The target is an OsmC family protein from Limosilactobacillus, possibly a single domain of it: MQVAAGTRGFEITFDEPNSTNTGMNPVEILLASFGACQSITATELARKRHFDLRAFWVDVEGDLGREEVDGQKLYKFTEIRYEPHLRSDESDEDIKKFLADVAKSCPVENTLMHGAKFKQTGFVKE

The starting design is a 64-residue minibinder: GEVEYEEREYTYVFEYVDENGEEYRMILRVKVERETEGENTRIRLRVVLNLSPAMADFLARLLQ

Co-folded model of the target and the binder:
């Protein structure tokens, strides 16, 4: 099934052989948003600094399970791991510094690592 | 218990050409592997993002 979403003229297309239940579930979308944020951040930082970045992608891994937090068992990601892949002629030391800066500049990574306050402001009964 | 394994690939294409002919294109490819044993699930993703130059500039401004 192809779905069009109008955001400033952008169209979202899903390419699926069997178009019945297509798409990532919410926890997969969370990880994908992190990988995408890393990729966008890396691309812009490399451009800004004239860092040699000819290709970049991210492998992301997450463990879902129950974890006890303050006496409650919560079903959540208990650990998230990631591995950037890149093609570059920069030294390994400069690549490590670059990736550290990408991580610091990624708002999705900052939010996942440090959390945000959540407030339910009420509800609307329809 | 038994280990259940699933694998899927997703491709999302976002395209826009403005009034000046500038192409804004994003191709997001995600390969998802999921392994479940009991209540524990491990999710592995490979995230590949291809951006036209104009799209890269646009998205970078939104994230800074």
């Amino acid at each position: 099934m192809q779905v069009a979403a109008g955001t400033r003229g952008f169209e979202i297309t899903f390419d699926e052989p069997n178009s019945t239940n297509t798409g990532m579930n919410p926890v997969e979308i969370l990880l994908a948003s992190f990988g995408a944020c890393q990729s966008i951040t890396a691309t812009e930082l490399a451009r800004k600094r004239h860092f040699d970045l000819r290709a970049f992608w991210v492998d992301v891994e997450g463990d879902l399970g129950r974890e006890e937090v303050d006496g409650q068992k919560l079903y959540k990601f208990t650990e998230i791991r990631y591995e950037p892949h890149l093609r570059s002629d920069e030294s390994d030391e400069d690549i490590k510094k670059f990736l550290a800066d990408v991580a610091k500049s990624c708002p999705v990574e900052n939010t996942l690592m440090h959390g945000a306050k959540f407030k339910q402001t009420g509800f609307v009964k329809e | 218990g038994e280990v259940e394994y699933e694998e899927r690939e997703y491709t999302y294409v976002f395209e826009y050409v403005d009034e000046n002919g500038e192409e804004y294109r994003m191709i997001l490819r995600v390969k998802v592997e999921r392994e479940t044993e009991g209540e524990n699930t491990r999710i592995r993703l490979r995230v590949v993002l291809n951006l036209s130059p104009a799209m890269a500039d646009f998205l970078a401004r939104l994230l800074q």

The site combines strand edges with a helical surface. The binder's third strand pairs with the target's backbone from V58 to L64 and lays side chains against the target helices between V27 and I40. Its first strand runs past target F10, T13 and M24, and its helix lies over target I40 and E44. All structures and changes in binding described here come from computation, not measurement. Each step makes one or more swaps in the incumbent, the best design so far.

## Step 1: Y10F+R34F+E39G+R46K

Binder Y10 lies against target G23 and M24 and hydrogen-bonds to the G23 backbone. Binder R34, E39 and R46 form salt bridges with target E28, R66 and D59, respectively. The predicted effect of replacing them is strongly negative, and the binder has no reliable placement. Losing several polar anchors together may be the cause, but no single swap can be blamed.

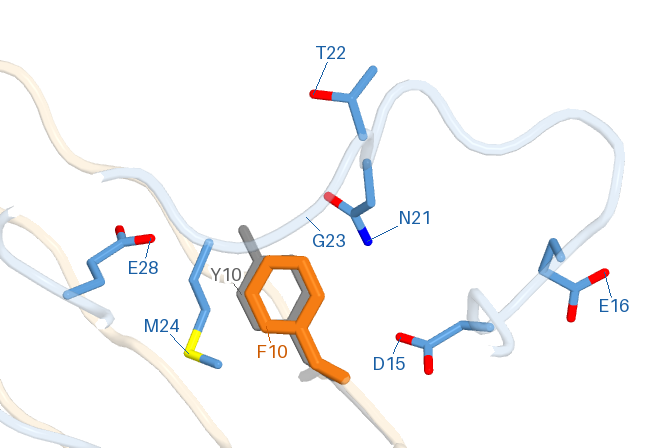
Y10F near target G23 and M24, with the old side chain in gray, the new one in orange and target residues in blue. Throughout, dashed lines are the polar contacts of just the one model drawn; the text follows the consensus of the predictions, so the two can differ.

## Step 2: F14L

F14, on the binder's first strand, rests on target I12. With leucine, predicted binding is essentially unchanged. L14 keeps the contact, suggesting that an aromatic ring is unnecessary here, while binder I43 loses touch with target L64. The starting design stays.

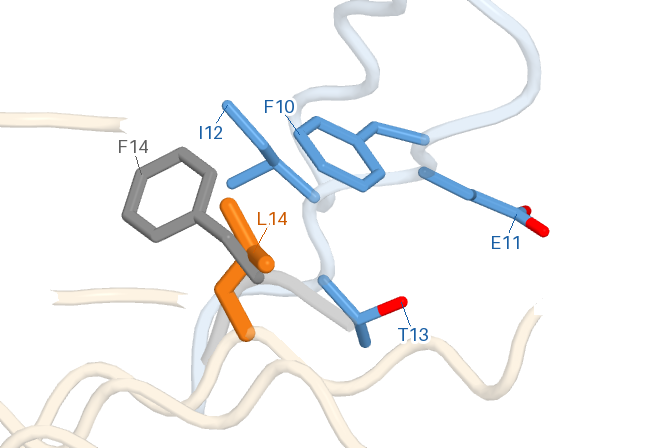
F14L beside target F10, E11, I12 and T13.

## Step 3: L45E

L45, on the binder's third strand, contacts target L31 and A32 and pairs with the backbone of target V60. Predicted binding is improved, and this variant becomes the incumbent. E45 keeps the pairing, lies along target E28 and L31, and adds a hydrogen bond to the target's A32 backbone. Glutamate may suit this spot because its slim stem can pack while its tip makes a polar contact. Elsewhere, binder V30 and L49 gain contacts with target A32 and A36, while binder V13 loses its backbone bond to target T13.

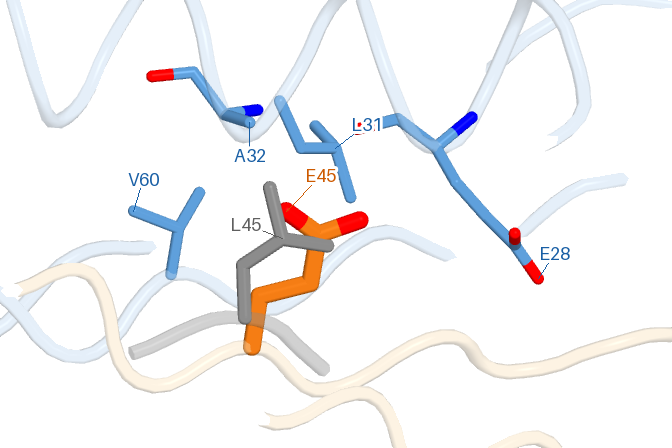
L45E among target E28, L31, A32 and V60.

## Step 4: E15D

Binder E15, on the first strand, has no lasting contact with the target. Shortening it leaves predicted binding about the same. D15 keeps the charge and also finds no partner, so the swap is not retained.

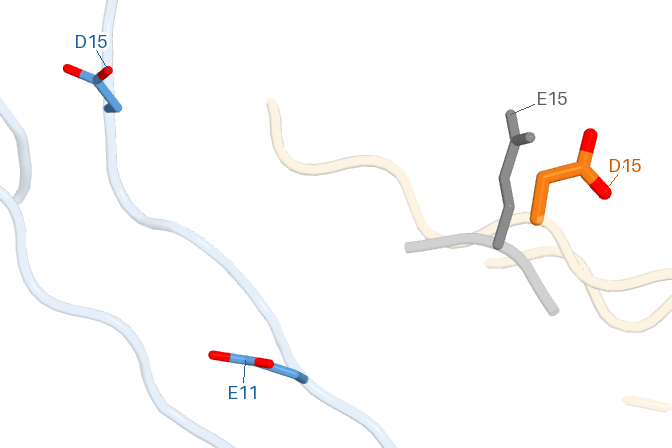
E15D with target E11 and D15.

## Step 5: F14L

The swap of step 2 returns, now alongside E45, with binder F14 still resting on target I12. The predicted effect is neutral. This time L14 makes no consistent contact, which suggests that packing here contributes little. The incumbent stands.

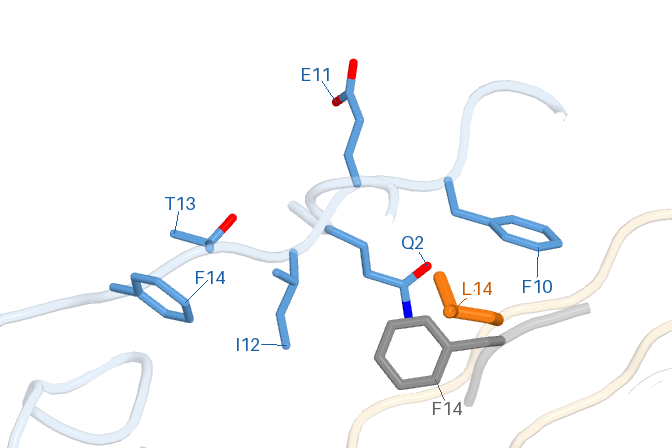
F14L near target F10, I12 and T13.

## Step 6: L51F

L51, on the binder's third strand, only grazes target I40. Phenylalanine brings no appreciable change in predicted binding and is not kept. The ring reaches target I40 and T43, but the binder's helix rearranges its contacts: A60 leaves target E44, and L63 moves from target I40 to E44. The gains and losses may cancel.

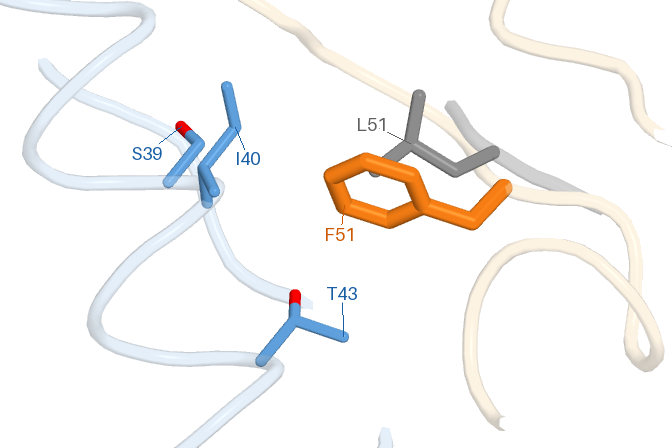
L51F beside target S39, I40 and T43.

## Step 7: Y16F

Y16, on the binder's first strand, leans on target F10. Predicted binding holds level without the hydroxyl. F16 makes the same contact, so the ring appears sufficient, and the incumbent remains.

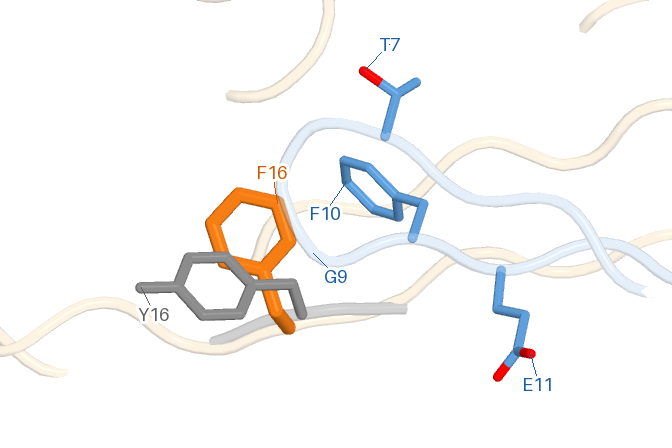
Y16F near target G9, F10 and E11.

## Step 8: Y12R+T41M+R46W+L63P

Binder Y12 contacts target M24, T41 pairs with target L64, R46 meets target W57 and D59, and L63 covers target I40 and P107. Predicted binding is sharply reduced, and no dependable complex emerges. Tryptophan cannot replace the salt bridge to target D59, and proline tends to disrupt a helix, but these possible causes cannot be separated from the other swaps.

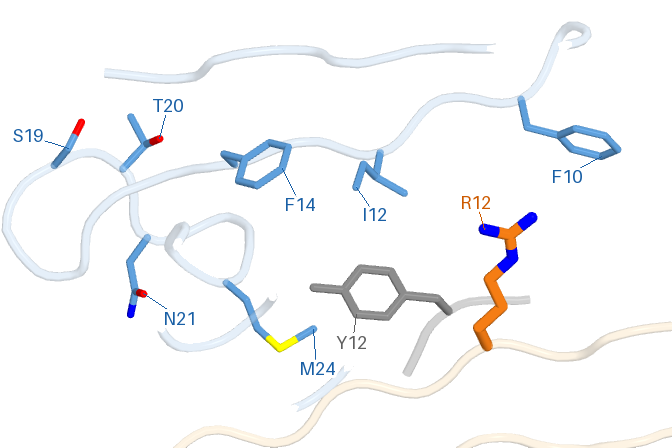
Y12R near target I12, F14 and M24.

## Step 9: E9Q+F14L+T41V+R44M

Binder E9 has no regular partner, and F14 touches target I12. On the third strand, T41 pairs with and packs against target L64, and R44 forms a salt bridge with target E61. The predicted effect is positive, and all four swaps enter the incumbent.

Q9 remains free, L14 now meets target F10, V41 preserves the contacts with target L64, and M44 lies against target E61 without a salt bridge. Valine favors strands and suits a leucine neighbor, which may help. F14L was neutral alone, and the source of the gain is not isolated.

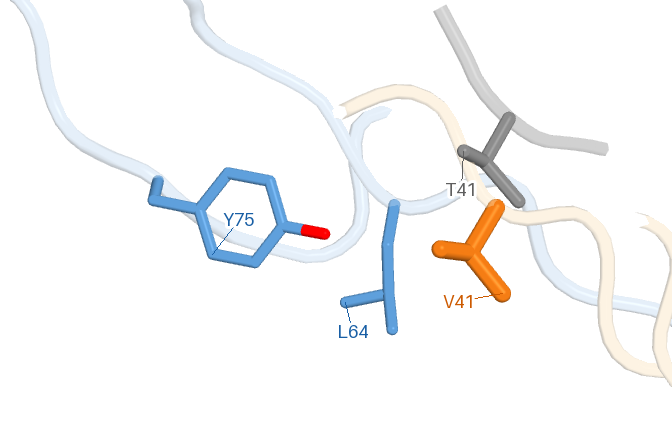
T41V beside target L64 and Y75.

## Step 10: E45F

Binder E45 lies along target E28 and L31 and hydrogen-bonds to the backbones of target A32 and V60. Phenylalanine has a large negative predicted effect, leaving the binder's position uncertain. A rigid ring probably fits poorly against the target helix, and it cannot make the side-chain hydrogen bond.

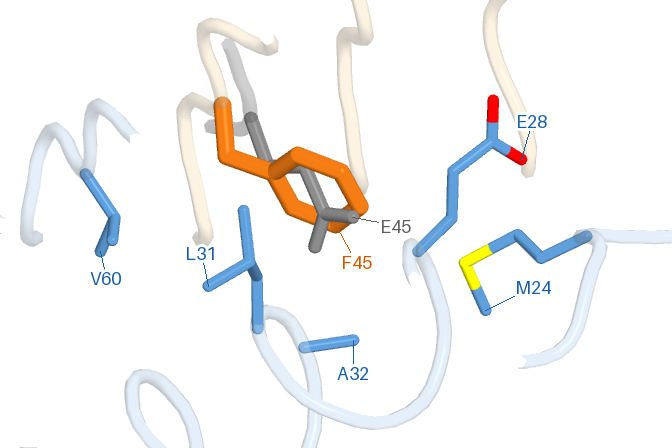
E45F near target E28, L31, A32 and V60.

## Step 11: Q9E+Y12F+L14F+E45L

Binder Q9 is free, and L14 touches target F10. Y12 now contacts target I12 and M24 and hydrogen-bonds to the M24 backbone, while E45 bonds to the backbone of target A32. Predicted binding is reduced, so the incumbent stays.

E9 is still unengaged, and F14 returns to target I12. F12 and L45 retain some packing but lose their side-chain hydrogen bonds, and binder L49 leaves target A36. Step 3 suggests that restoring leucine at 45 accounts for at least part of the loss.

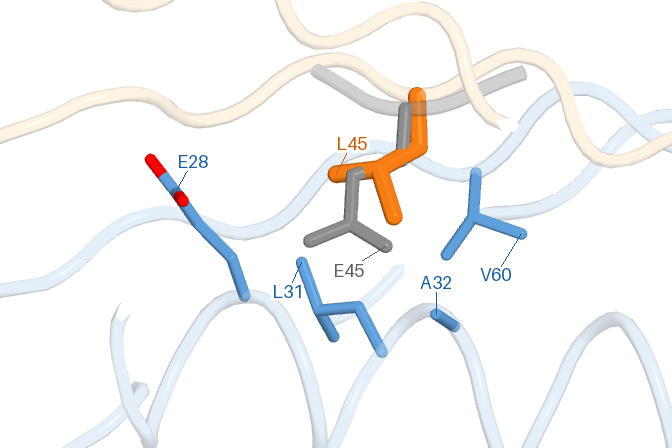
E45L among target E28, L31, A32 and V60.

## Step 12: E45R

Binder E45, bonded to the backbone of target A32, sits close to the acidic target E28. With arginine, predicted binding is greatly reduced, and no convincing pose is found. Although opposite charges might seem a good match, the long side chain probably lacks room or cannot reproduce glutamate's hydrogen bond. Fit seems to outweigh simple charge pairing here.

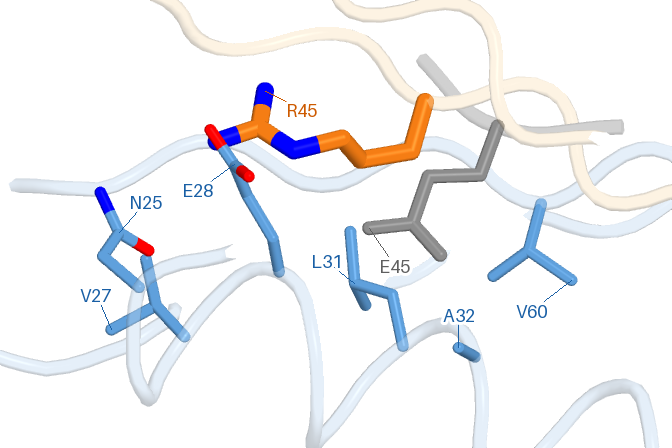
E45R near target E28, L31 and A32.

## Step 13: Y12N+V30K+V41M+E45W

Binder Y12 and V30 both contact target M24, with V30 also reaching target A32. V41 pairs with target L64, and E45 lies along target E28 and L31. The predicted effect is severely negative, and the complex cannot be placed reliably. Tryptophan at 45 echoes the bulky swaps of steps 10 and 12, but lysine in a nonpolar patch or the loss of the Y12 ring could also contribute.

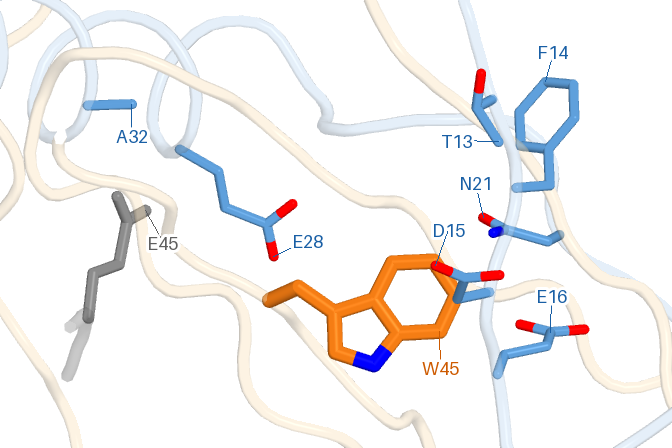
E45W, with the variant laid onto the earlier design's pose, and target F14, E16, E28 and A32.

## Step 14: V13E+M44R+E45V+L63N

Binder V13 brushes target T13, M44 rests on target E61, E45 bonds to target A32, and L63 covers target I40 and P107. Together the swaps reduce predicted binding by a wide margin.

E13 only skims the target, and R44 restores the salt bridge to target E61. V45 packs on target L31 and A32 without a side-chain hydrogen bond, N63 loses its hold, and binder Y12 no longer bonds to target M24. These losses plausibly outweigh the recovered salt bridge, though their shares are unknown.

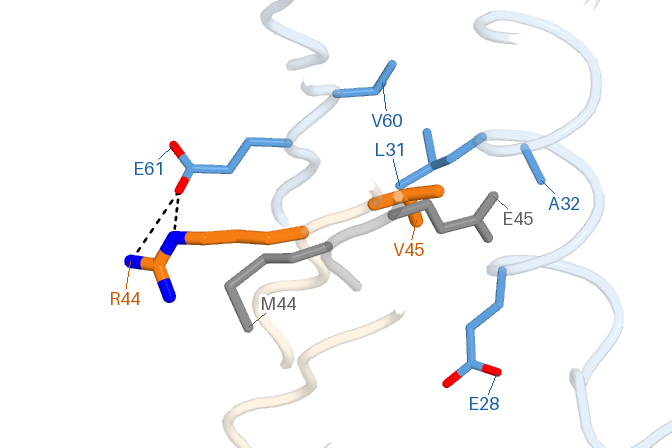
E45V and M44R with target E28, L31, A32, V60 and E61.

## Step 15: E39Q

E39, in a binder loop, forms a salt bridge with target R66, and its backbone hydrogen-bonds to target Y75. The predicted effect is negative. Q39 keeps the bond to Y75 and still hydrogen-bonds to R66, but the charge pairing is gone, and binder L49 slips from target A36. Since the two side chains are similar in shape, the charge probably matters. E39 stays.

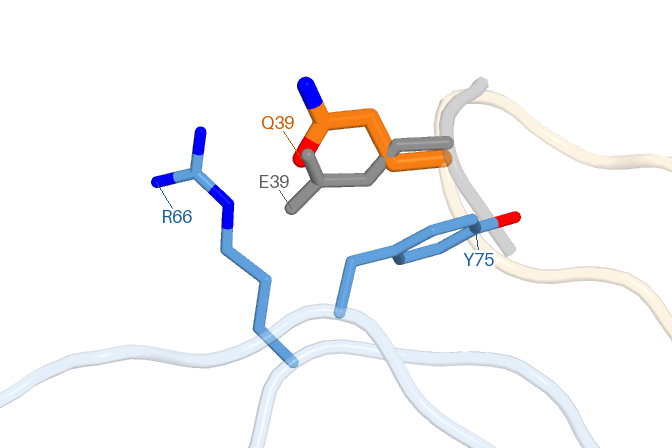
E39Q beside target R66 and Y75.

## Step 16: E15D

Binder E15 still has no stable partner when this swap is repeated on the newer incumbent. Predicted binding is again about the same. D15 likewise stays clear of the target, and the swap is set aside.

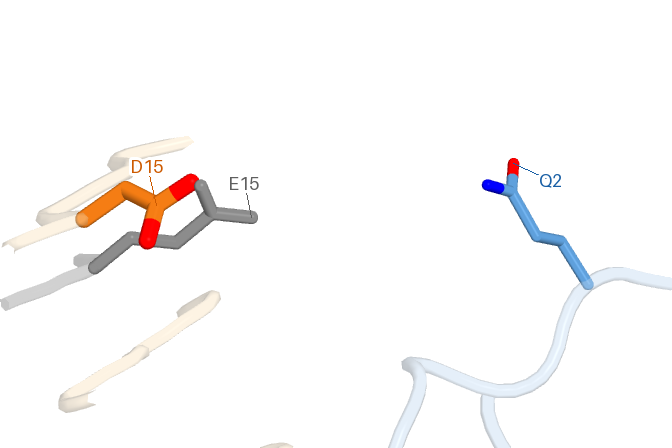
E15D with target Q2.

## Step 17: L59S

L59, on the binder's helix, presses against target I40. Serine reduces predicted binding and is not adopted. S59 makes no lasting contact, and binder L49 and A60 lose target A36 and E44, although binder L51 gains target T43. A small polar residue probably cannot supply the hydrophobic packing that steadies the helix here.

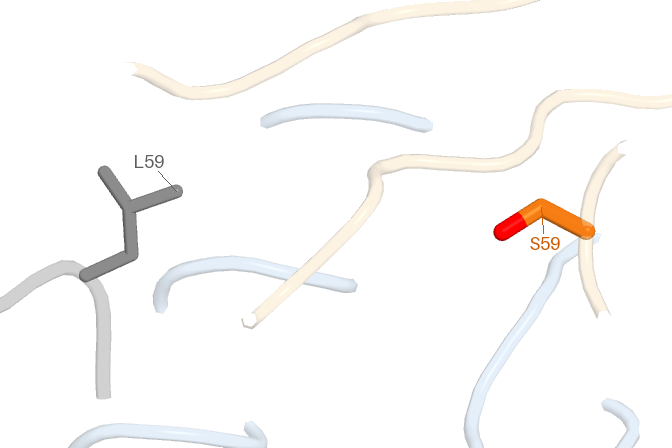
L59S, with the old binder laid onto the new pose and no target residue close enough to draw.

## Step 18: E7R

Binder E7, on the first strand, does not engage the target. Reversing its charge makes little difference to predicted binding. R7 finds no partner either, consistent with a position outside the interface, and the incumbent is retained.

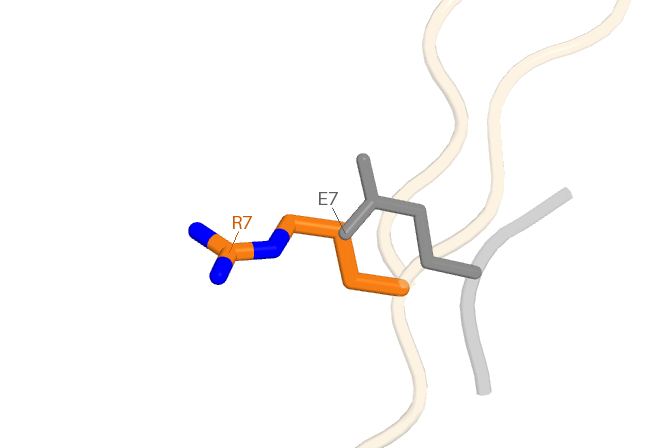
E7R, with no target residue close enough to draw.

## Step 19: E15D+L51M+A56L

Binder E15 and the helix residue A56 have no steady contacts, and L51 only just reaches target I40. Predicted binding is improved, and all three swaps are kept. D15 stays free, M51 settles on target I40, and L56 reaches target T43 and E44. As E15D was neutral twice, the added packing is the likelier cause, but the contributions of M51 and L56 cannot be separated.

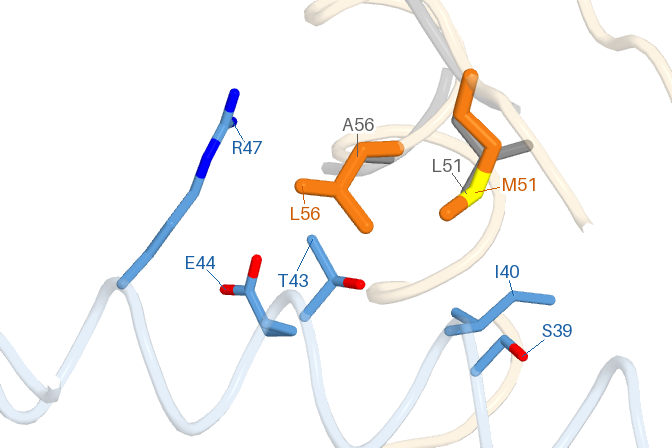
A56L and L51M near target I40, T43 and E44.

## What the predictions favor

The best design overall is the incumbent from step 19: GEVEYEERQYTYVLDYVDENGEEYRMILRVKVERETEGENVRIMERVVLNMSPAMLDFLARLLQ

It carries E9Q+F14L+E15D+T41V+R44M+L45E+L51M+A56L. Its predicted binding is greatly improved over the start, and its interface is modelled with confidence.

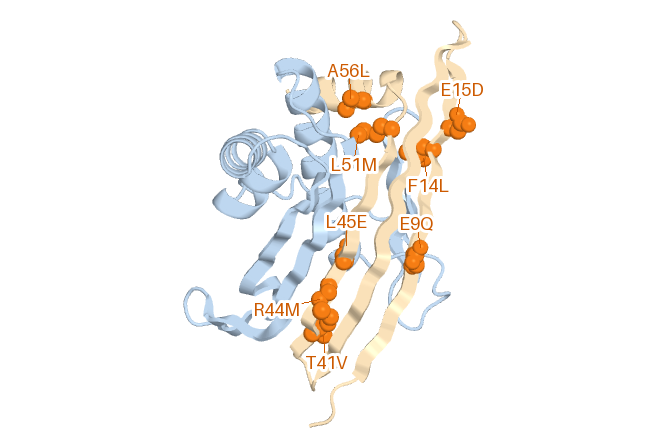
The whole final complex, with the target in pale blue, the binder in pale orange and side chains that differ from the start as orange spheres.

The predictions favor a binder whose third strand pairs, through positions 41, 43, 45 and 47, with target L64, G62, V60 and V58. Nonpolar V41, I43, V47 and L49 supply packing along this strand. At 45, glutamate is the best residue tried, probably because it fits beside target L31 and reaches the A32 backbone. Phenylalanine and arginine there are heavily disfavored.

Around target I40, the predictions favor hydrophobic side chains at binder positions 51, 59 and 63, with leucine at 56 extending toward target T43 and E44. L59 has the most direct support, and more bulk at 51 is not enough by itself. Binder 39 does better with an acid than an amide facing target R66.

Binder Y10 and Y12 near target M24, and the salt bridges from binder R34 and R46 to target E28 and D59, are prudent to keep, although they were changed only in groups. Binder positions 7, 14, 15 and 16 tolerate the swaps tried. The changes to avoid are bulk or positive charge at 45, loss of the charge at 39, and small polar residues where the binder's helix meets target I40.